# A nanobody against a DUF3846 domain protein

Our target is a DUF3846 domain-containing protein from Eubacteriales, possibly a single domain of a longer chain. Its site combines strands, loops and a stretch of helix, with acidic side chains set among hydrophobic ones.

The target sequence: MMKNENTIKVLKIEPGKMPYEKEMVNDLEGIQAEVEGMFECVYLDNNCIAVVNEEGKLNGMELNRRIGNDIIAGPFFICGDSDDGEFISLTDEQMEVFASEFKDAPVFSGDEPEAQPRMIVTSFNY

The starting nanobody: QVQLVESGGGLVQAGGSLRLSCAASGSILSTNQVGWYRQAPGKQRELVAAITKGGKALYADSVKGRFTLSRDNAKNTVYLQMNSLKPEDTAVYYCNVRDGERYWGQGTQVTVSS

A model of the two together, with the target as the first chain:
Amino acid sequence: MMKNENTIKVLKIEPGKMPYEKEMVNDLEGIQAEVEGMFECVYLDNNCIAVVNEEGKLNGMELNRRIGNDIIAGPFFICGDSDDGEFISLTDEQMEVFASEFKDAPVFSGDEPEAQPRMIVTSFNY
Amino acid sequence: QVQLVESGGGLVQAGGSLRLSCAASGSILSTNQVGWYRQAPGKQRELVAAITKGGKALYADSVKGRFTLSRDNAKNTVYLQMNSLKPEDTAVYYCNVRDGERYWGQGTQVTVSS
């Protein structure tokens, strides 16, 4: 069982820490390892994607950074978005932009409206 | 209110095939990330296949090459074609979509006999 060497260069962002560059395996297992669970994509400007834990606030992960009108909980990464919908490596310019954007780890009180888990809505009583 | 309805589950012998469908009212499945999850008794729910908003299809290693996710935008339906089924694929299968909020269906049972 040889590992497939399908890796991309991303910007990793952890709660309370400076962003850093890393290589990650670009498959479902690799993605879920980086965000520590099931993932969700948040599409950004400049053809980039923030890949986050889809249940980070529900799972009580540490609040990490603001993206748009939301607060992301848990570790996440930023990668490039190809014209074909693939996750691809960040360019050096994209890396610099987002490393600067997320340089400072903010302090959250936990009372922010955006820090609250969203309600899960189903089609049944579950 | 968004309603997701899974169908296509059933009892099948090992090596067999099933096609699961996830249907919704409106366009929610054609414009958002959609995932197929499964949960076997006594186990945590796992994501087995997903298609991102940008169209990237991802599969867990345990199903890669056997399962294929597809989207029919005209019918607002997502499919999971499951081939070469194994007893360990036995689970309740759920589709899920996120459009600001996260929506789940009721699930459809897949049972694979040896």

Both chains are numbered sequentially, without an antibody numbering scheme. Every structure and outcome here is computed, not measured. In each round, a script makes replacements in the incumbent, the best design so far, and the two are compared.

In the starting model, the nanobody's CDR1 and CDR2 lie along target F39, C41 and Y43, with CDR2 also reaching E86 and F87. CDR3 faces target E40 and E54, while framework L47 covers target L28, M38 and F39.

## The CDRs and the target's strands

We begin with K53L/R98P/R102P, which ranks far lower than the starting design. Binder K53 originally rests against target Y43, and the arginines form salt bridges, R98 with target E40 and R102 with E54. The variant cannot be placed reliably. Proline has neither a charge nor a backbone NH to donate, which may explain part of the loss.

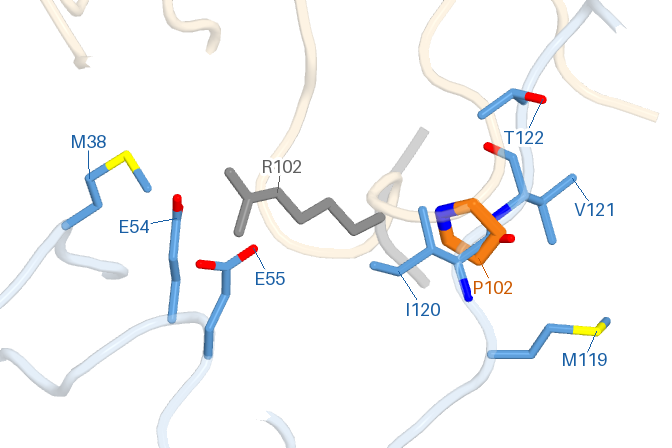
R102P laid onto the earlier pose near target E54, E55 and V121, with the old side chain gray, the new one orange and target residues blue. Dashes in these pictures mark polar contacts in a single prediction; a bond that most other predictions lack is treated as absent in the text.

Round two, Q33G/K56W, brings a large predicted loss. In the incumbent, Q33 hydrogen-bonds to the target backbone at F39 and C41, and K56 pairs with target E86. Glycine removes the amide and tryptophan trades charge for bulk, but without a trustworthy pose we cannot say which matters more.

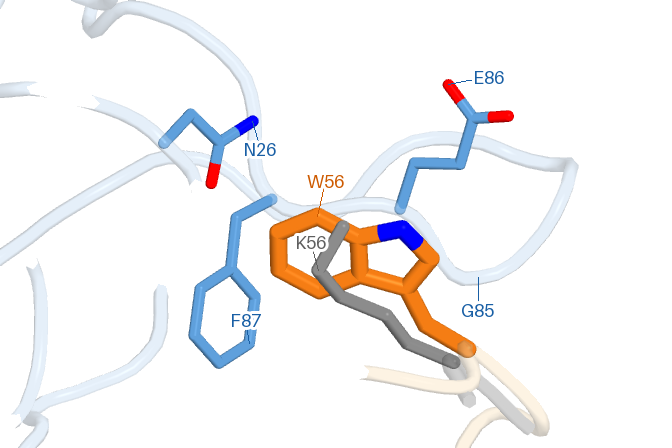
K56W beside target G85, E86 and F87.

Next, Q33N/L58F/R102Q also ranks far lower. Binder L58 normally nestles among target D27, L28, I31 and F39, where phenylalanine may be too large. Asparagine shortens the reach of position 33, and glutamine cannot keep the salt bridge to target E54. These remain possibilities, since the placement is uncertain.

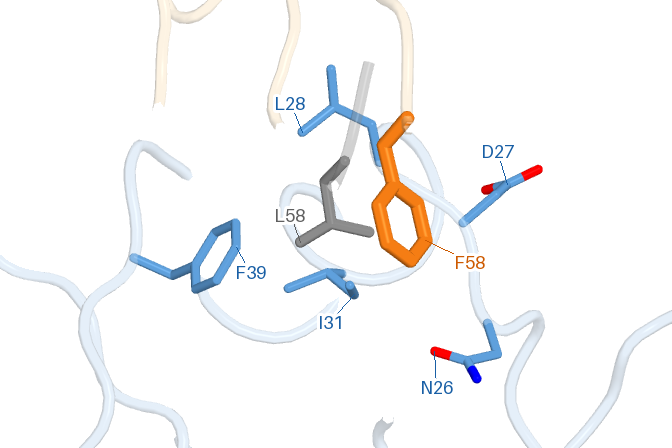
L58F among target D27, L28, I31 and F39.

With T52S/G54L/L58I, the predicted loss is again large. Binder T52 starts against target F39, C41 and F87, and the backbone of binder G54 bonds to target Y43. No dependable complex emerges. Serine sheds a methyl group, leucine restricts a flexible position, and isoleucine branches closer to the backbone, so any of them could spoil the fit.

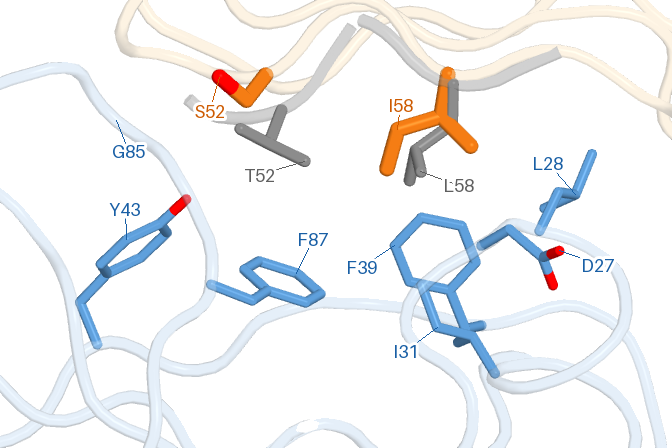
L58I and T52S laid onto the earlier pose, near target L28, I31, F39 and F87.

## CDR2, CDR3 and the acidic loops

Round five, K56N/R102W, ranks about level, and the incumbent stays. N56 lies against target G85 and E86, and W102 against target E54 and I120. The salt bridges from both positions disappear, as do hydrogen bonds from binder L4, Q33 and Y37. Either those interactions are dispensable or the new packing makes up for them.

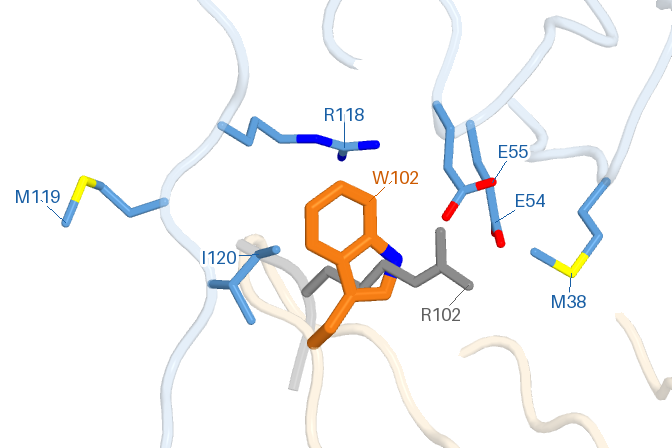
R102W near target E54, E55 and I120.

K53R/K56G ranks far higher and becomes the incumbent. R53 keeps the lysine's packing and backbone hydrogen bond with target Y43. G56 gives up the salt bridge to target E86 and bonds backbone to backbone with D84. Meanwhile binder T52 leaves target F39 and C41 to bond with the backbone of G85, and binder G54 loses its bond to Y43. Glycine plausibly lets CDR2 settle against this target loop, although arginine may share the credit.

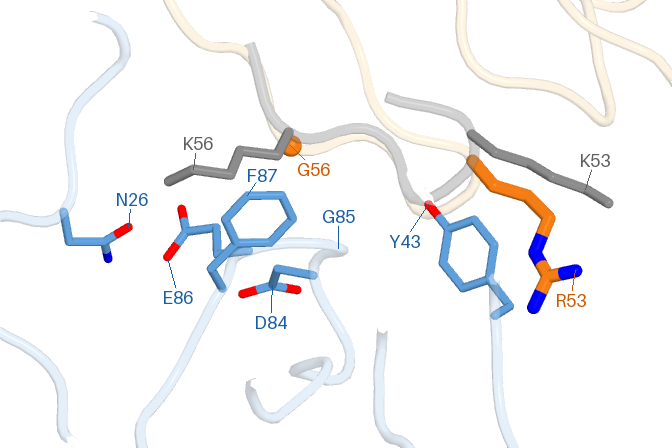
K56G and K53R with target Y43, D84, G85 and E86.

In round seven, N32S/R98K/Y103D gives a predicted gain, and we carry all three forward. Like the arginine it replaces, K98 now lies against target E40 and forms a salt bridge with E54. It adds a hydrogen bond to the backbone of target F39, while binder Q33 loses its own bond there. Positions 32 and 103 make no persistent contact before or after, so the contacts leave the source of the gain open.

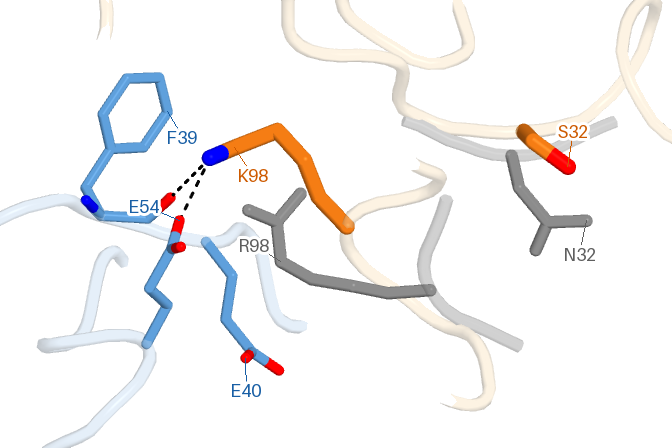
R98K and N32S, with target F39, E40 and E54.

## The CDR2 turn and its neighbors

R53K/Y59N ranks lower. Lysine at 53 meets target Y43 just as arginine does, and either residue at 59 only grazes target L28 and E29. The contacts offer no explanation.

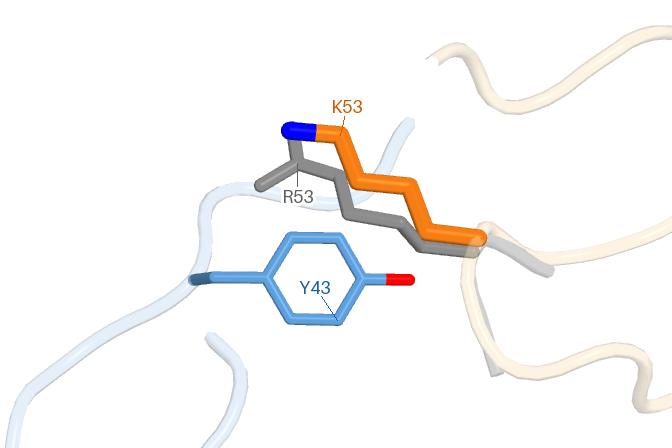
R53K beside target Y43.

Round nine tries G55L/K98E, for a large predicted loss. Binder G55 sits at the edge of target D84 and G85, perhaps with little room for leucine. Glutamate at 98 would put a negative charge where lysine faces target E40 and E54. Repulsion is a reasonable inference, though the model finds no convincing binding mode.

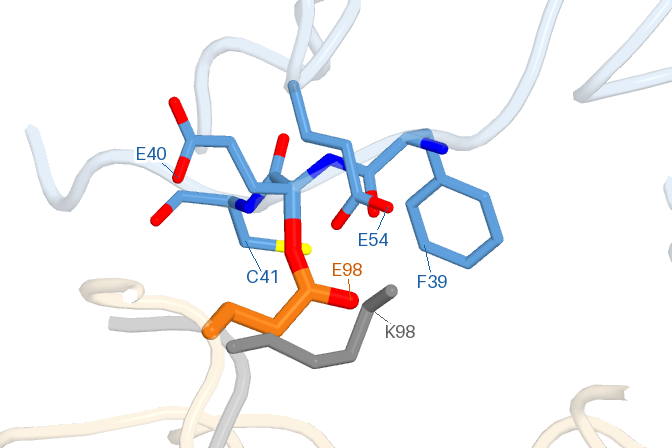
K98E near target F39, E40 and E54.

The pair R53Y/G55I falls far lower in the ranking. Tyrosine removes the positive charge next to target Y43, and isoleucine puts a branched side chain into the turn near target D84 and G85. The resulting pose is too uncertain to interpret.

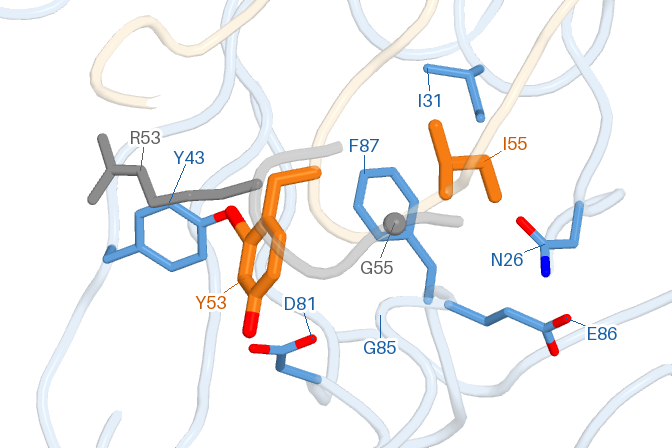
R53Y and G55I near target Y43, D81, G85 and F87.

From G54N/G55S comes another large predicted loss. The incumbent's glycines only brush the target around D84 and G85. N54 now makes a hydrogen bond to target D81, while S55 remains marginal. An added bond evidently guarantees nothing, perhaps because this turn needs backbone angles that glycine adopts most easily.

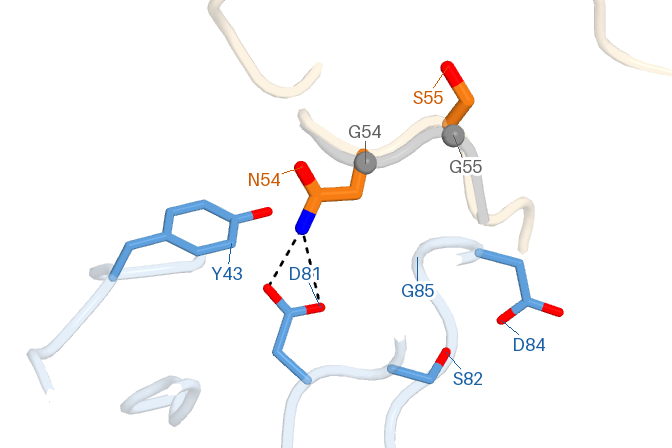
G54N and G55S with target Y43, D81, D84 and G85.

Round twelve, R53K/R102S, ranks lower than the incumbent. Position 53 keeps its contacts with target Y43. By this stage R102 forms a salt bridge with target E40 and leans against E54, and serine does neither. The bond to target F39's backbone also passes from binder K98 to Q33. Removing a positive charge from this acidic patch may cost something, though the earlier tryptophan variant suggests that the charge is not indispensable.

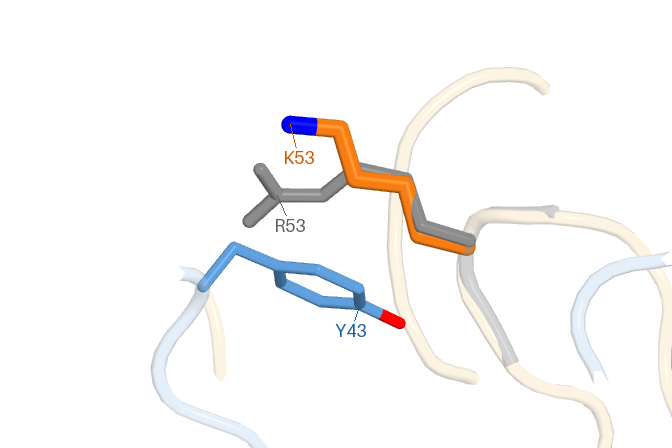
R53K next to target Y43.

## The hydrophobic patch and the strand edge

A50L/T52A produces a large predicted loss. Binder A50 touches target F39, and leucine extends that contact to L28. Alanine at 52 lies against target G85 and E86 but lacks threonine's hydrogen bond to G85. The nanobody moves: Q33 leaves target C41 for G85 and F87, R53 pairs with target D81, and Y37 loses its bond to target E54. The larger leucine may push the binder out of place, the missing hydroxyl may release it, or both.

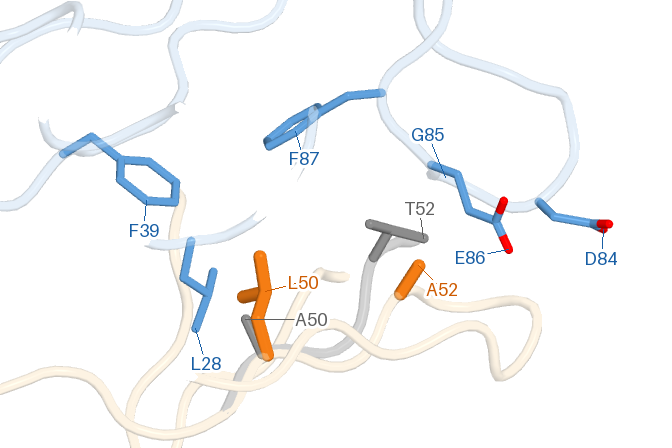
T52A and A50L, with the old binder laid onto the new pose, near target L28, F39, G85 and E86.

For Q33I/T52N/G55R, the result is a predicted loss. I33 still touches target C41 but cannot make glutamine's hydrogen bond to its backbone. N52 keeps the bond to target G85, and R55 finds no lasting partner. Again the nanobody repositions. R53 gains a salt bridge to target D81, but G56 loses target D84 and A50 loses F39. The new contacts apparently do not compensate for those given up.

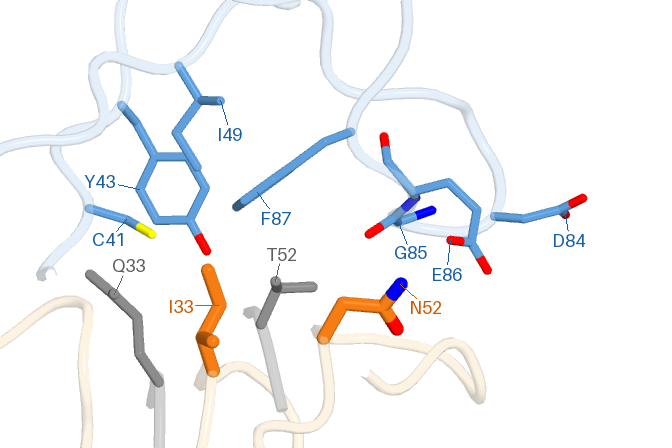
Q33I and T52N near target C41, Y43, G85 and F87.

## CDR3, CDR1 and the surrounding surface

Round fifteen, R53K/R102G, ranks far lower. The contacts change as in round twelve: target Y43 is retained, while position 102 lets go of target E40 and E54. These two variants differ only at 102, so glycine fares worse there than serine, possibly because it makes CDR3 too flexible.

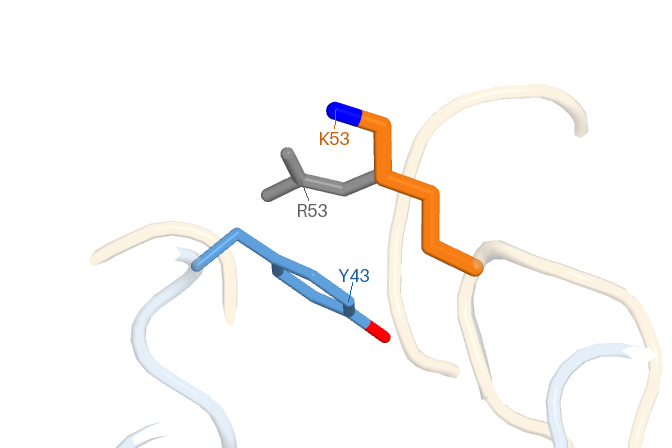
R53K alongside target Y43.

V34A/E101S ranks higher and becomes the incumbent. Neither position holds a consistent contact with the target, before or after. Binder Q33 regains its hydrogen bond to the backbone of target F39 as K98 gives it up. Removing a negative charge near an acidic surface could help, as could an adjustment beside Q33, but the contacts do not settle it.

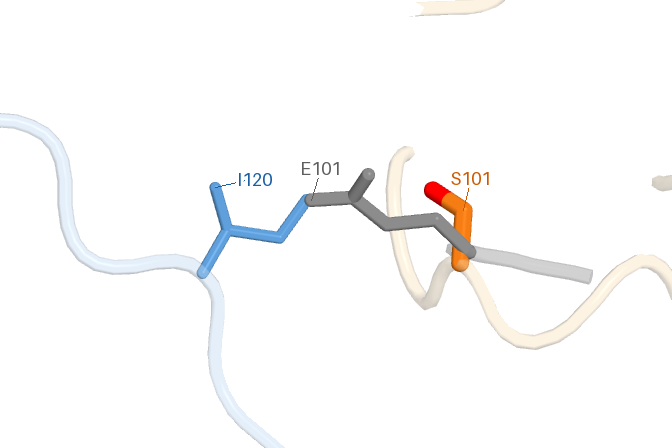
E101S near target I120.

G55Q/L58R/K98N gives a large predicted loss. Glutamine adds a side chain to the CDR2 turn, arginine brings charge to where leucine meets target I31 and F39, and asparagine cannot keep the salt bridge to target E54. With no credible pose, we cannot apportion the effect.

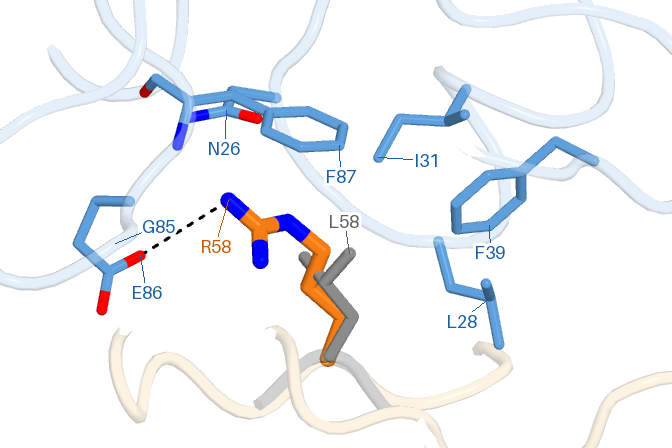
L58R near target L28, I31, F39 and F87.

## The interface as a whole

The overall best comes from round sixteen and carries N32S/V34A/K53R/K56G/R98K/E101S/Y103D. It ranks far higher than the starting design, and its interface is predicted with confidence.

Its sequence: QVQLVESGGGLVQAGGSLRLSCAASGSILSTSQAGWYRQAPGKQRELVAAITRGGGALYADSVKGRFTLSRDNAKNTVYLQMNSLKPEDTAVYYCNVKDGSRDWGQGTQVTVSS

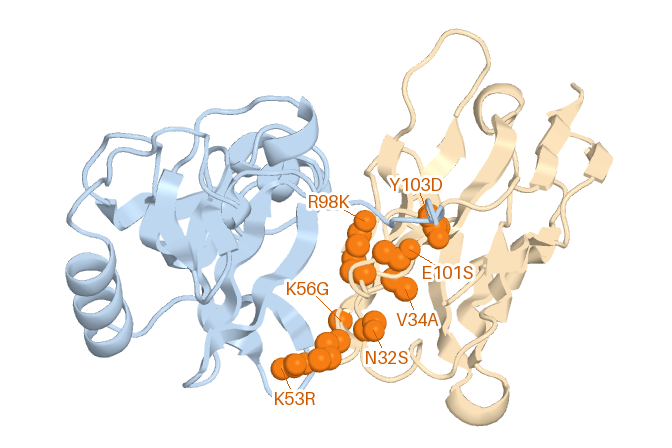
The final complex, with the target pale blue, the binder pale orange and side chains that differ from the start as orange spheres.

So what does this target want? Every round changes several residues, so the preferences are inferences. The predictions favor a hydrophobic center, with binder L47 over target L28, M38 and F39, a small A50 against F39, and L58 against I31 and F39. Beside it, they favor hydrogen bonds to exposed target backbone: Q33 to F39 and C41, T52 to G85, and G56 to D84. They also favor glycines at binder 54 and 55, and arginine at 53 against target Y43.

Toward target E40 and E54, the predictions favor positive side chains, K98 and R102, with binder Y37 also bonding to E54. They disfavor variants that add side chains to the CDR2 turn, enlarge A50, alter Q33, T52 or L58, remove the positive charge at 98, or put glycine or proline at 102.